The target was a bacterial DUF6876 domain-containing protein, or possibly one domain of it: MNDKVREITEGLQHFNGTEIFYQIPLTRTRFTDGLKYLANVAGCFWLIKDVSVIAKSLMDKSYFIAIDFKRLAEKEKTELECEAIITYSDGNDNIFESHRYSFTDFPLDKLRLYFVDNTLMLPSEY

The starting design was an 87-residue minibinder: RKVDGKLKPGMELNEEELSAFIEAHRLVAKEVEKQGLSMREAYKNPEEVHKKYIKEFEKKYGEEIIEYVFQLLKLFLKSDGFYLKVN

The predicted pose of the binder on its target:
Amino acid sequence: MNDKVREITEGLQHFNGTEIFYQIPLTRTRFTDGLKYLANVAGCFWLIKDVSVIAKSLMDKSYFIAIDFKRLAEKEKTELECEAIITYSDGNDNIFESHRYSFTDFPLDKLRLYFVDNTLMLPSEY
Amino acid sequence: RKVDGKLKPGMELNEEELSAFIEAHRLVAKEVEKQGLSMREAYKNPEEVHKKYIKEFEKKYGEEIIEYVFQLLKLFLKSDGFYLKVN
Repeated sequence: MNDKVREITEGLQHFNGTEIFYQIPLTRTRFTDGLKYLANVAGCFWLIKDVSVIAKSLMDKSYFIAIDFKRLAEKEKTELECEAIITYSDGNDNIFESHRYSFTDFPLDKLRLYFVDNTLMLPSEY
Repeated sequence: RKVDGKLKPGMELNEEELSAFIEAHRLVAKEVEKQGLSMREAYKNPEEVHKKYIKEFEKKYGEEIIEYVFQLLKLFLKSDGFYLKVN
């Protein structure tokens, strides 16, 4: 585990619930203080924006949406011709859709987020 | 409607504009996947994505809404750090 991944993973442990929220323009979806921290240390505001739009579009299918980012192992990268996948589900076996990313500078290999009540959050902030 | 080249943090869309915006964003996401690019890279030339789908969108939403929404989508995809603290 490199120093950046360790820094982020340890920092995320401090976010267990918040009354501090931020709002994205146009969709007017919110994200939590923990996600502001993540966006800053990981340079991933693009991820928060993309996920927020897609998750908002899925609210008619479920009041609770789980978002799973996964960086692929090298064999999978070659077979699928992409670096990472984001999967949107109800938190169980019901997968609504998946999106492939050919390349990403997001430092973590895995990340799960929740979208509930027009708000994107860490599982620990649920 | 006029877009002044910058996205405002508290900006919102009405229901029809928001539907069009979300649908347009999803089409860009599909195109990104097909081309194997990041969203930023695919949106360097948004006119090509617009060309593919603009007639269908104009039928559904009307030209005025689509012109507005596509300009905003370009700005949205290029933006970083545009958010507003709320309660």

The site included a target loop running through Pro25, Leu26 and Thr27. The binder surrounded Leu26 with nonpolar side chains, among them Leu7, Leu13, Phe21, Leu72 and Phe76. Its first and third helices met a target helix bearing Lys49, Asp50, Val53 and Ser57, while its tail paired with the target strand from Phe21 to Gln23.

Every structure and every effect on binding described here was computed rather than measured. Each variant was built on the best design so far, the incumbent, and compared with it.

The first variant combined P9E and A29S, which likely left complex formation about the same. In the binder's first helix, Ala29 had only grazed target His99, whereas serine offered a hydrogen bond to target Asp50. Meanwhile, Glu9 gave up proline's faint contact with target Pro25, and binder Leu7 and Ile22 came away from target Pro25 and Lys56, respectively. The gain and the losses may have cancelled out. The starting design stayed.

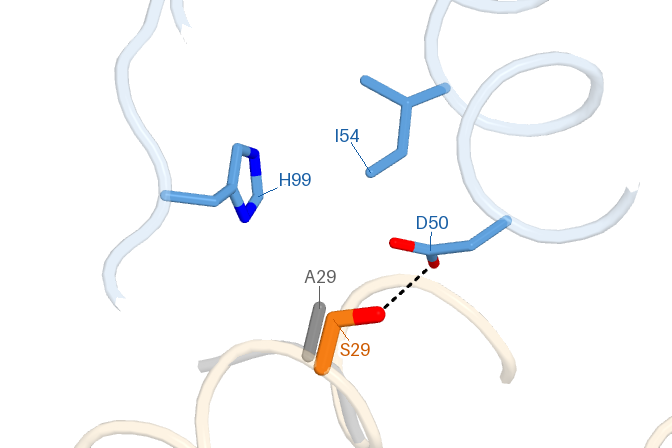
A29S beside target Asp50, Ile54 and His99, with the old side chain in gray, the new one in orange and target residues in blue. Here and below, any dashes link polar atoms that lie close in one sampled model; a bond that most other predictions lack is treated as absent in the text.

With G10D and E47D, the binder was predicted to bind better. Loop position 10 hydrogen-bonded to target Arg28 through its backbone both before and after, and position 47, in the second helix, had no steady contact either way. Elsewhere, binder His25 gained a hydrogen bond to target Asp50, Glu33 gained one to the backbone of target Arg100, and Met39 met target Ile86. Aspartate is less flexible than glycine and complements arginine's charge, which may have helped, but neither mutation was tested alone. Both were carried forward.

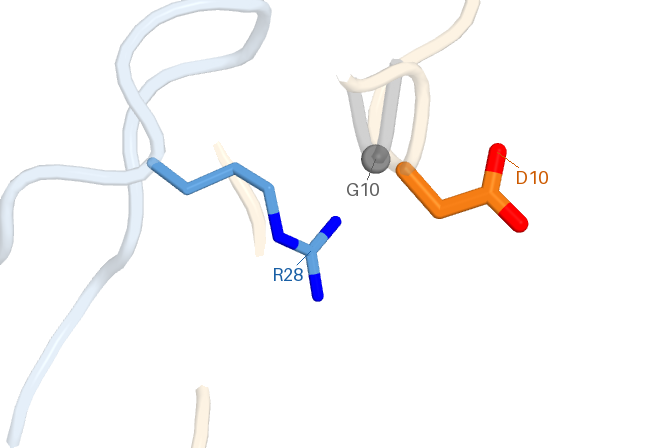
G10D next to target Arg28.

Next came G36P, F76Y and S79N, and predicted affinity was essentially unchanged. Tyr76 kept phenylalanine's packing against target Ile24, Leu26, Lys49 and Val53, and added a hydrogen bond to the Lys49 backbone. Asn79, however, lost serine's hydrogen bonds to that lysine. Pro36 only brushed the target, as glycine had, while nearby binder Gln35 gained a bond to target Ser102 and Glu33 let go of target Arg100. It looked like an even trade, and the incumbent remained.

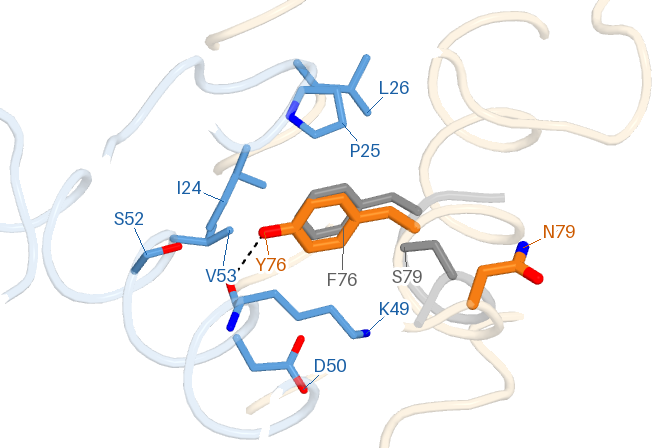
F76Y and S79N among target residues including Ile24, Leu26, Lys49 and Val53.

F76I on its own likely disfavored complex formation. From the binder's third helix, the phenylalanine ring had spanned target Ile24, Leu26, Lys49 and Val53. Isoleucine kept the backbone hydrogen bond to Lys49 but packed only against target Pro25 and Leu26. The shorter, branched side chain apparently could not bridge the target's loop and helix as phenylalanine and tyrosine had. Phe76 was retained.

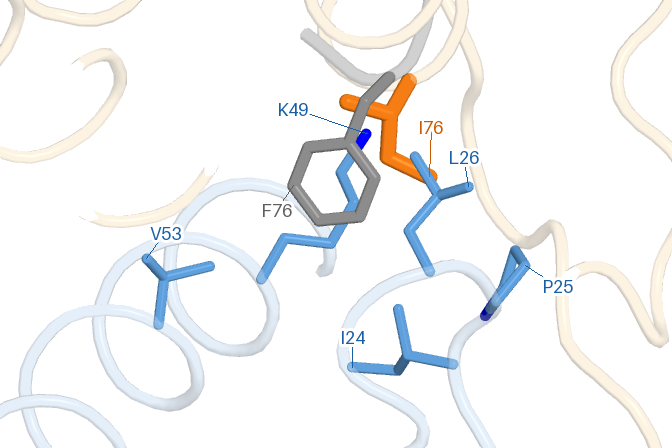
F76I with target Ile24, Pro25, Leu26, Lys49 and Val53.

When L37D, E58L and F82V were made together, the binder was expected to bind better. Val82, in the tail, rested on target Pro25 just as phenylalanine had, so that contact did not need a ring. Asp37 lost leucine's light touch on target Ser102 and Phe103, and nearby binder Met39 lost contacts with target Phe103 and Thr104. Position 58, in the second helix, made no steady contact in either form. These contacts did not explain the gain. All three mutations entered the incumbent.

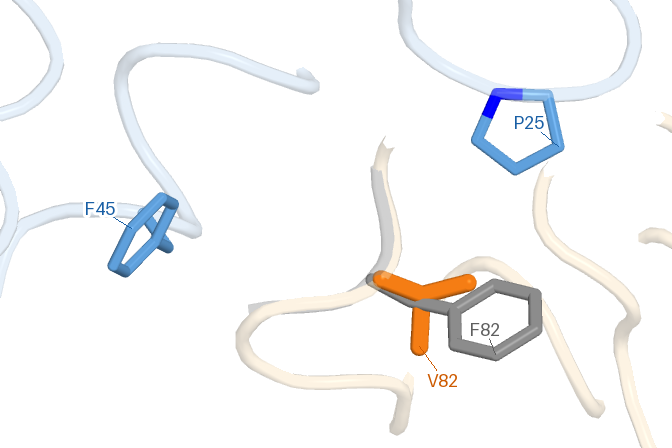
F82V near target Pro25 and Phe45.

The following variant carried F21P, and its predicted affinity fell far below the incumbent's. Binder Phe21 had lain against target Leu26 and Thr27, and proline held neither. Binder Leu7 also lost its packing, and the backbone hydrogen bond with target Leu26 passed from binder Met11 to Pro9. Proline both removed a large nonpolar surface and put a residue with no backbone NH into the first helix, and either could have unsettled this region. It was discarded.

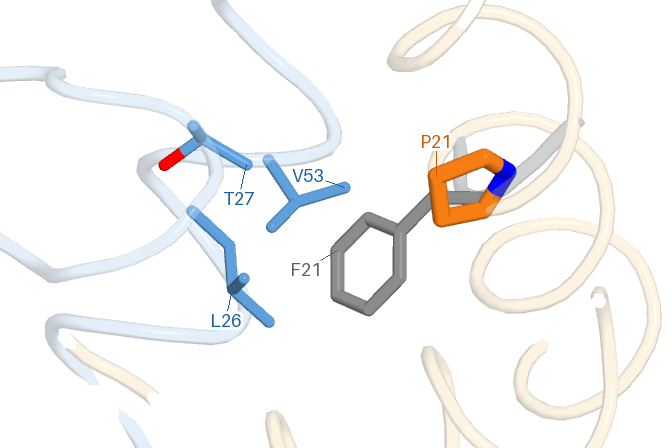
F21P facing target Leu26, Thr27 and Val53.

R26K likely made little difference to complex formation. Lysine reproduced both of arginine's polar interactions from the first helix, a hydrogen bond to target Ser57 and a salt bridge with target Glu97. Either long, positively charged side chain seemed able to do this job. The incumbent kept its arginine.

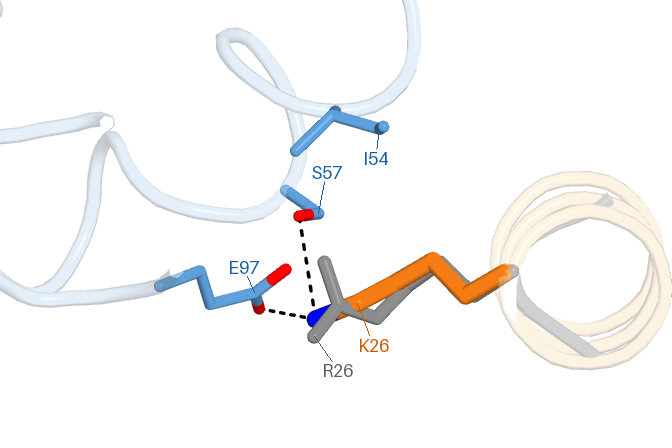
R26K alongside target Ile54, Ser57 and Glu97.

With P9I, the binder was predicted to bind far worse. Isoleucine packed against target Pro25, which the original proline had only skimmed. Around it, however, binder Leu7 lost target Pro25 and Leu26, and binder Met11 lost its backbone pairing with Leu26. Glutamate had been tolerated here alongside A29S, so the loss of proline alone was an unlikely explanation. The branched, nonpolar replacement may have drawn the loop into a different arrangement. Pro9 stayed.

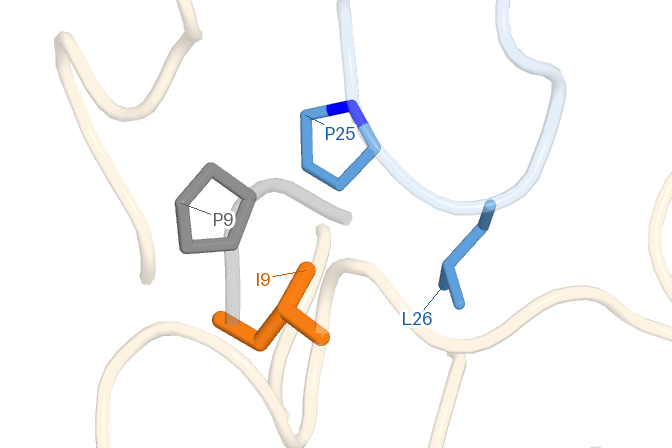
P9I near target Pro25 and Leu26, with the old binder overlaid on the new pose.

Then came L7V with L13F, a pair that lowered the computed affinity. Both loop positions kept their partners: Val7 still lay against target Pro25 and Leu26, and Phe13 still touched Leu26, even adding a backbone hydrogen bond to it. The contacts gave no clear reason for the decline, although shrinking one side chain and enlarging another may have spoiled a close fit. Neither mutation was kept.

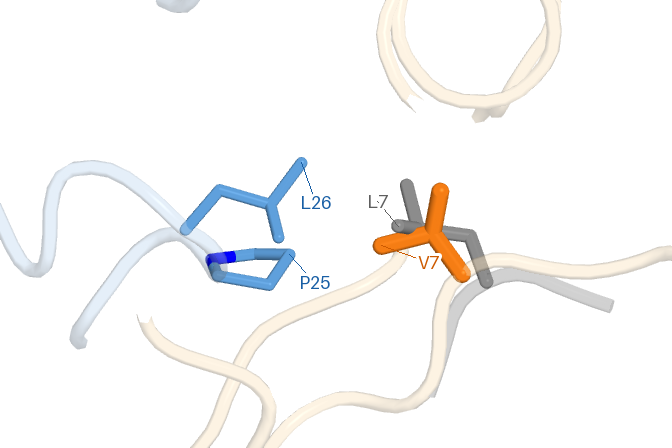
L7V beside target Pro25 and Leu26.

L18Q and E33M, both in the first helix, likely hindered complex formation. Gln18 preserved leucine's contact with target Thr27 and added a hydrogen bond to the backbone of target Leu26. Met33 settled against target Arg100 and Tyr101, where the incumbent's glutamate had no steady hold. The cost of partly burying a polar amide, or of removing a negative charge near an arginine, might have outweighed the added contacts. The incumbent was unchanged.

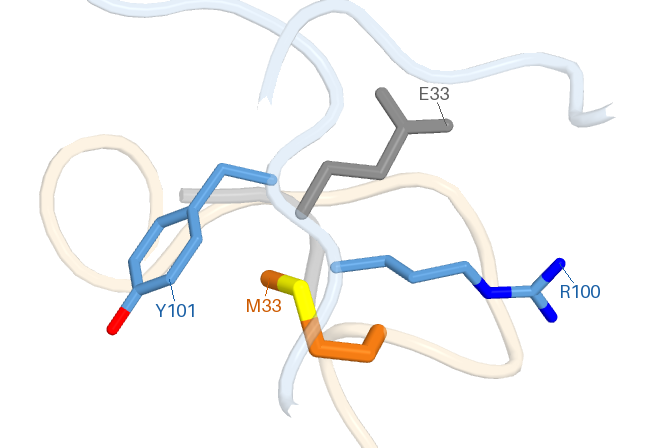
E33M with target Arg100 and Tyr101, the old binder superimposed on the new pose.

Given K51A and D80E, the binder was expected to bind about equally well. Position 51, in the second helix, engaged the target as neither lysine nor alanine. At position 80, either acidic side chain only grazed target Phe45. Both positions appeared peripheral, and the mutations were not carried forward.

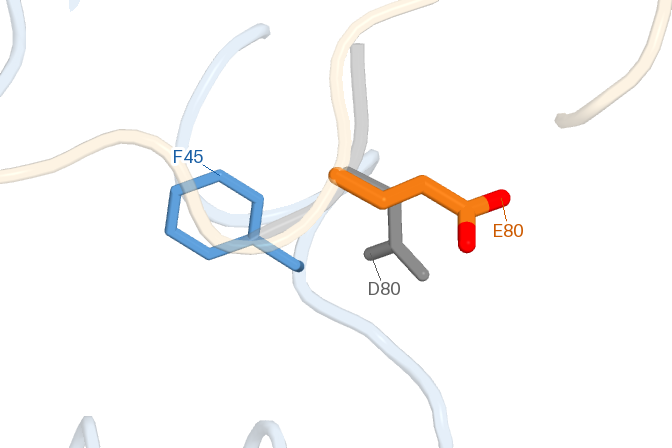
D80E near target Phe45.

Another variant combined G36L, S79N and V82A, and its modelled affinity dropped sharply. Leu36 made only a glancing contact with target Phe103. Asn79 touched and hydrogen-bonded to target Lys49 but lacked the backbone bond that serine had made. Ala82 scarcely reached target Pro25, and binder Val86 lost its packing against target Tyr22. A loosened tail was one plausible cause and the loss of a flexible loop glycine another, though proline at 36 and asparagine at 79 had been tolerated in an earlier combination. The variant was set aside.

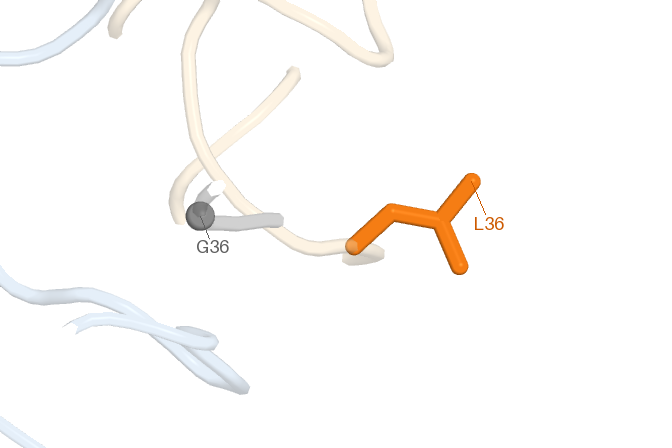
G36L with the old binder overlaid on the new pose and no target residue close enough to draw.

F21S together with R26S likely disfavored complex formation strongly. In the incumbent, binder Phe21 had covered target Leu26 and Thr27, while Arg26 had bonded to target Ser57 and Glu97. The variant could not be placed on the target with confidence, so its contacts were unknown. Serine offers neither a broad nonpolar face nor a long, charged arm, so the first helix probably lost both kinds of attachment. Both original residues stayed.

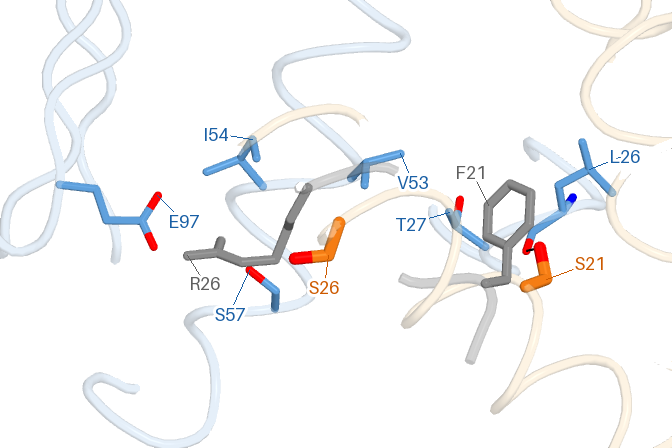
F21S and R26S with target Leu26, Thr27, Val53, Ile54, Ser57 and Glu97.

With L72K and N87Y, predicted binding was much weaker. Lys72, in the third helix, still lay against target Leu26, but that put a charged residue in a nonpolar cluster, where shedding water is costly. At the binder's end, Tyr87 lost asparagine's faint contacts with target Glu19 and Phe21. Binder Asp10 also lost its bond to target Arg28, and Val86 its packing on target Arg30. The lysine was a reasonable suspect, but its effect was not isolated. Neither mutation was adopted.

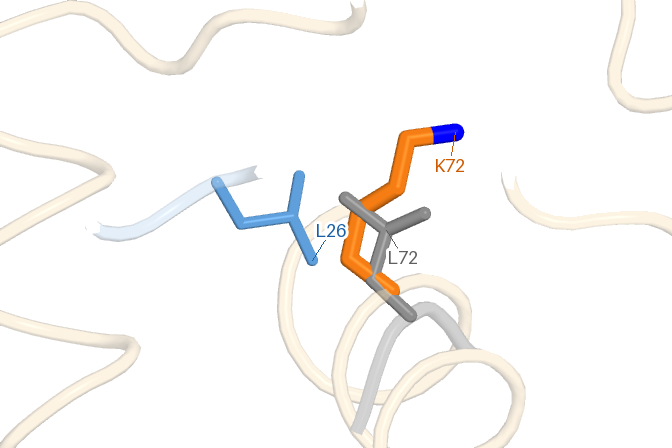
L72K next to target Leu26.

The single mutation N45Y raised the predicted affinity above the incumbent's. Neither asparagine nor tyrosine at this second-helix position made steady contact with the target. The gains appeared in the first helix, where Arg26 now packed against target Ile54 and Glu33 formed hydrogen bonds with target Ser102. The tyrosine may have acted indirectly, by changing how the binder's helices sat together. It became part of the incumbent.

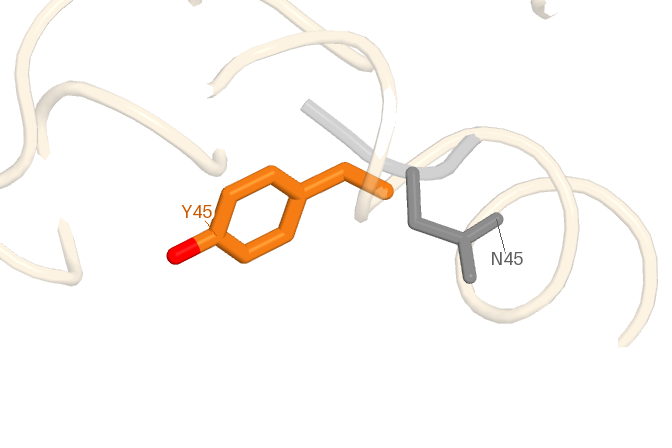
N45Y, with no target residue near enough to be shown.

D10S, M11L and R26A together likely worked against complex formation. Leu11 kept the backbone pairing with target Leu26 and added packing there, but Ser10 lost the backbone hydrogen bond to target Arg28. Ala26 gave up all of arginine's contacts with target Ile54, Ser57 and Glu97, and binder Glu33 lost bonds to target Ser102. The result fitted a preference for a long, positive side chain at position 26, although the loop mutations could have contributed. The incumbent held.

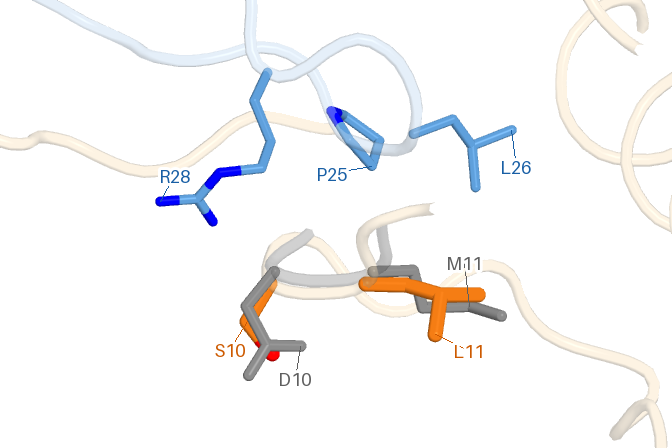
M11L and D10S along target Pro25, Leu26 and Arg28.

When L7M and G36A were made, the binder was predicted to bind far worse. Leu7 had sat against target Pro25 and Leu26, whereas methionine found no steady partner. Ala36 lost glycine's slight contact with target Ser102 and Phe103. Hydrogen bonds from binder Glu33 to target Ser102 and from binder Leu77 to target Lys49 also disappeared. Losses so widely spread suggested a shifted pose, which could not be pinned on either mutation. Both were dropped.

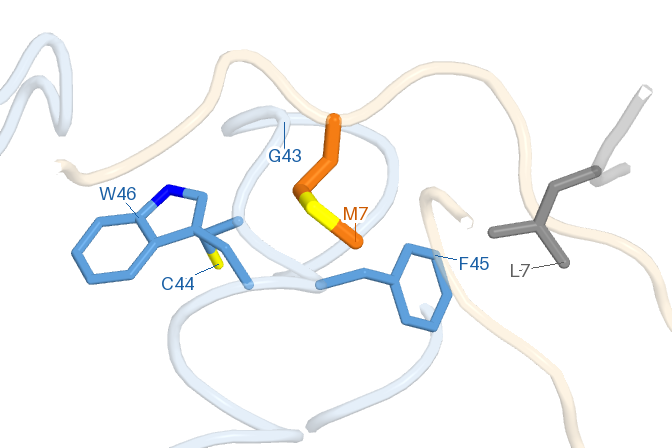
L7M with target Gly43, Cys44, Phe45 and Trp46, the old binder laid over the new pose.

The best design overall was the one that emerged with N45Y, also carrying G10D, L37D, E47D, E58L and F82V. It was predicted to bind far better than the starting design, and its interface was modelled with confidence.

Its sequence was: RKVDGKLKPDMELNEEELSAFIEAHRLVAKEVEKQGDSMREAYKYPDEVHKKYIKEFLKKYGEEIIEYVFQLLKLFLKSDGVYLKVN

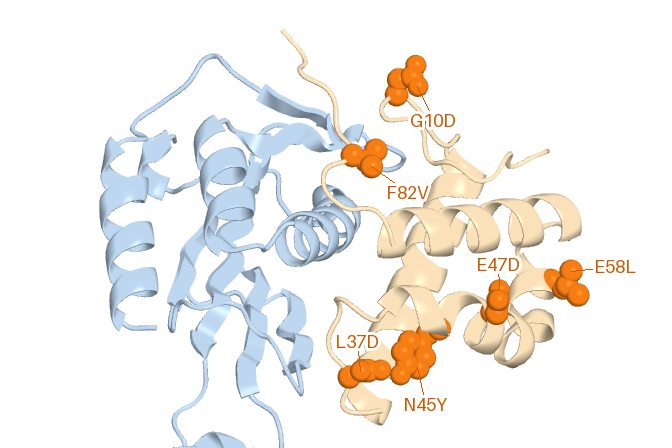
The final complex, with the target in pale blue, the binder in pale orange and side chains that differ from the start as orange spheres.

Taken together, the predictions favored a binder that enclosed target Leu26 and its loop in well-fitted nonpolar side chains: leucines at 7, 13, 18 and 72, phenylalanine at 21, and an aromatic ring at 76 that also reached target Lys49 and Val53. Backbone hydrogen bonds framed this cluster, from binder positions 10 and 11 to target Arg28 and Leu26, and from 84 and 86 to target Gln23 and Phe21. In the binder's tail, valine at 82 was enough to cover target Pro25, while Tyr83 lay among target Tyr22, Phe31 and Phe45.

Around that core, the favored design had a long, positive residue at 26 for target Ser57 and Glu97, with arginine and lysine about equal. It also used Glu33 for target Ser102 and Ser79 for target Lys49. Binder Glu12 and Arg40 formed salt bridges with target Arg28 and Asp105, though neither was varied.

The predictions argued against proline at 21 and isoleucine at 9 or 76. Less directly, because the mutations came in combinations, they argued against a charge at 72, a short side chain at 26 or 82, and replacing Leu7. The variants they favored left the side chains around target Leu26 intact and changed residues at the edge of the interface or away from it.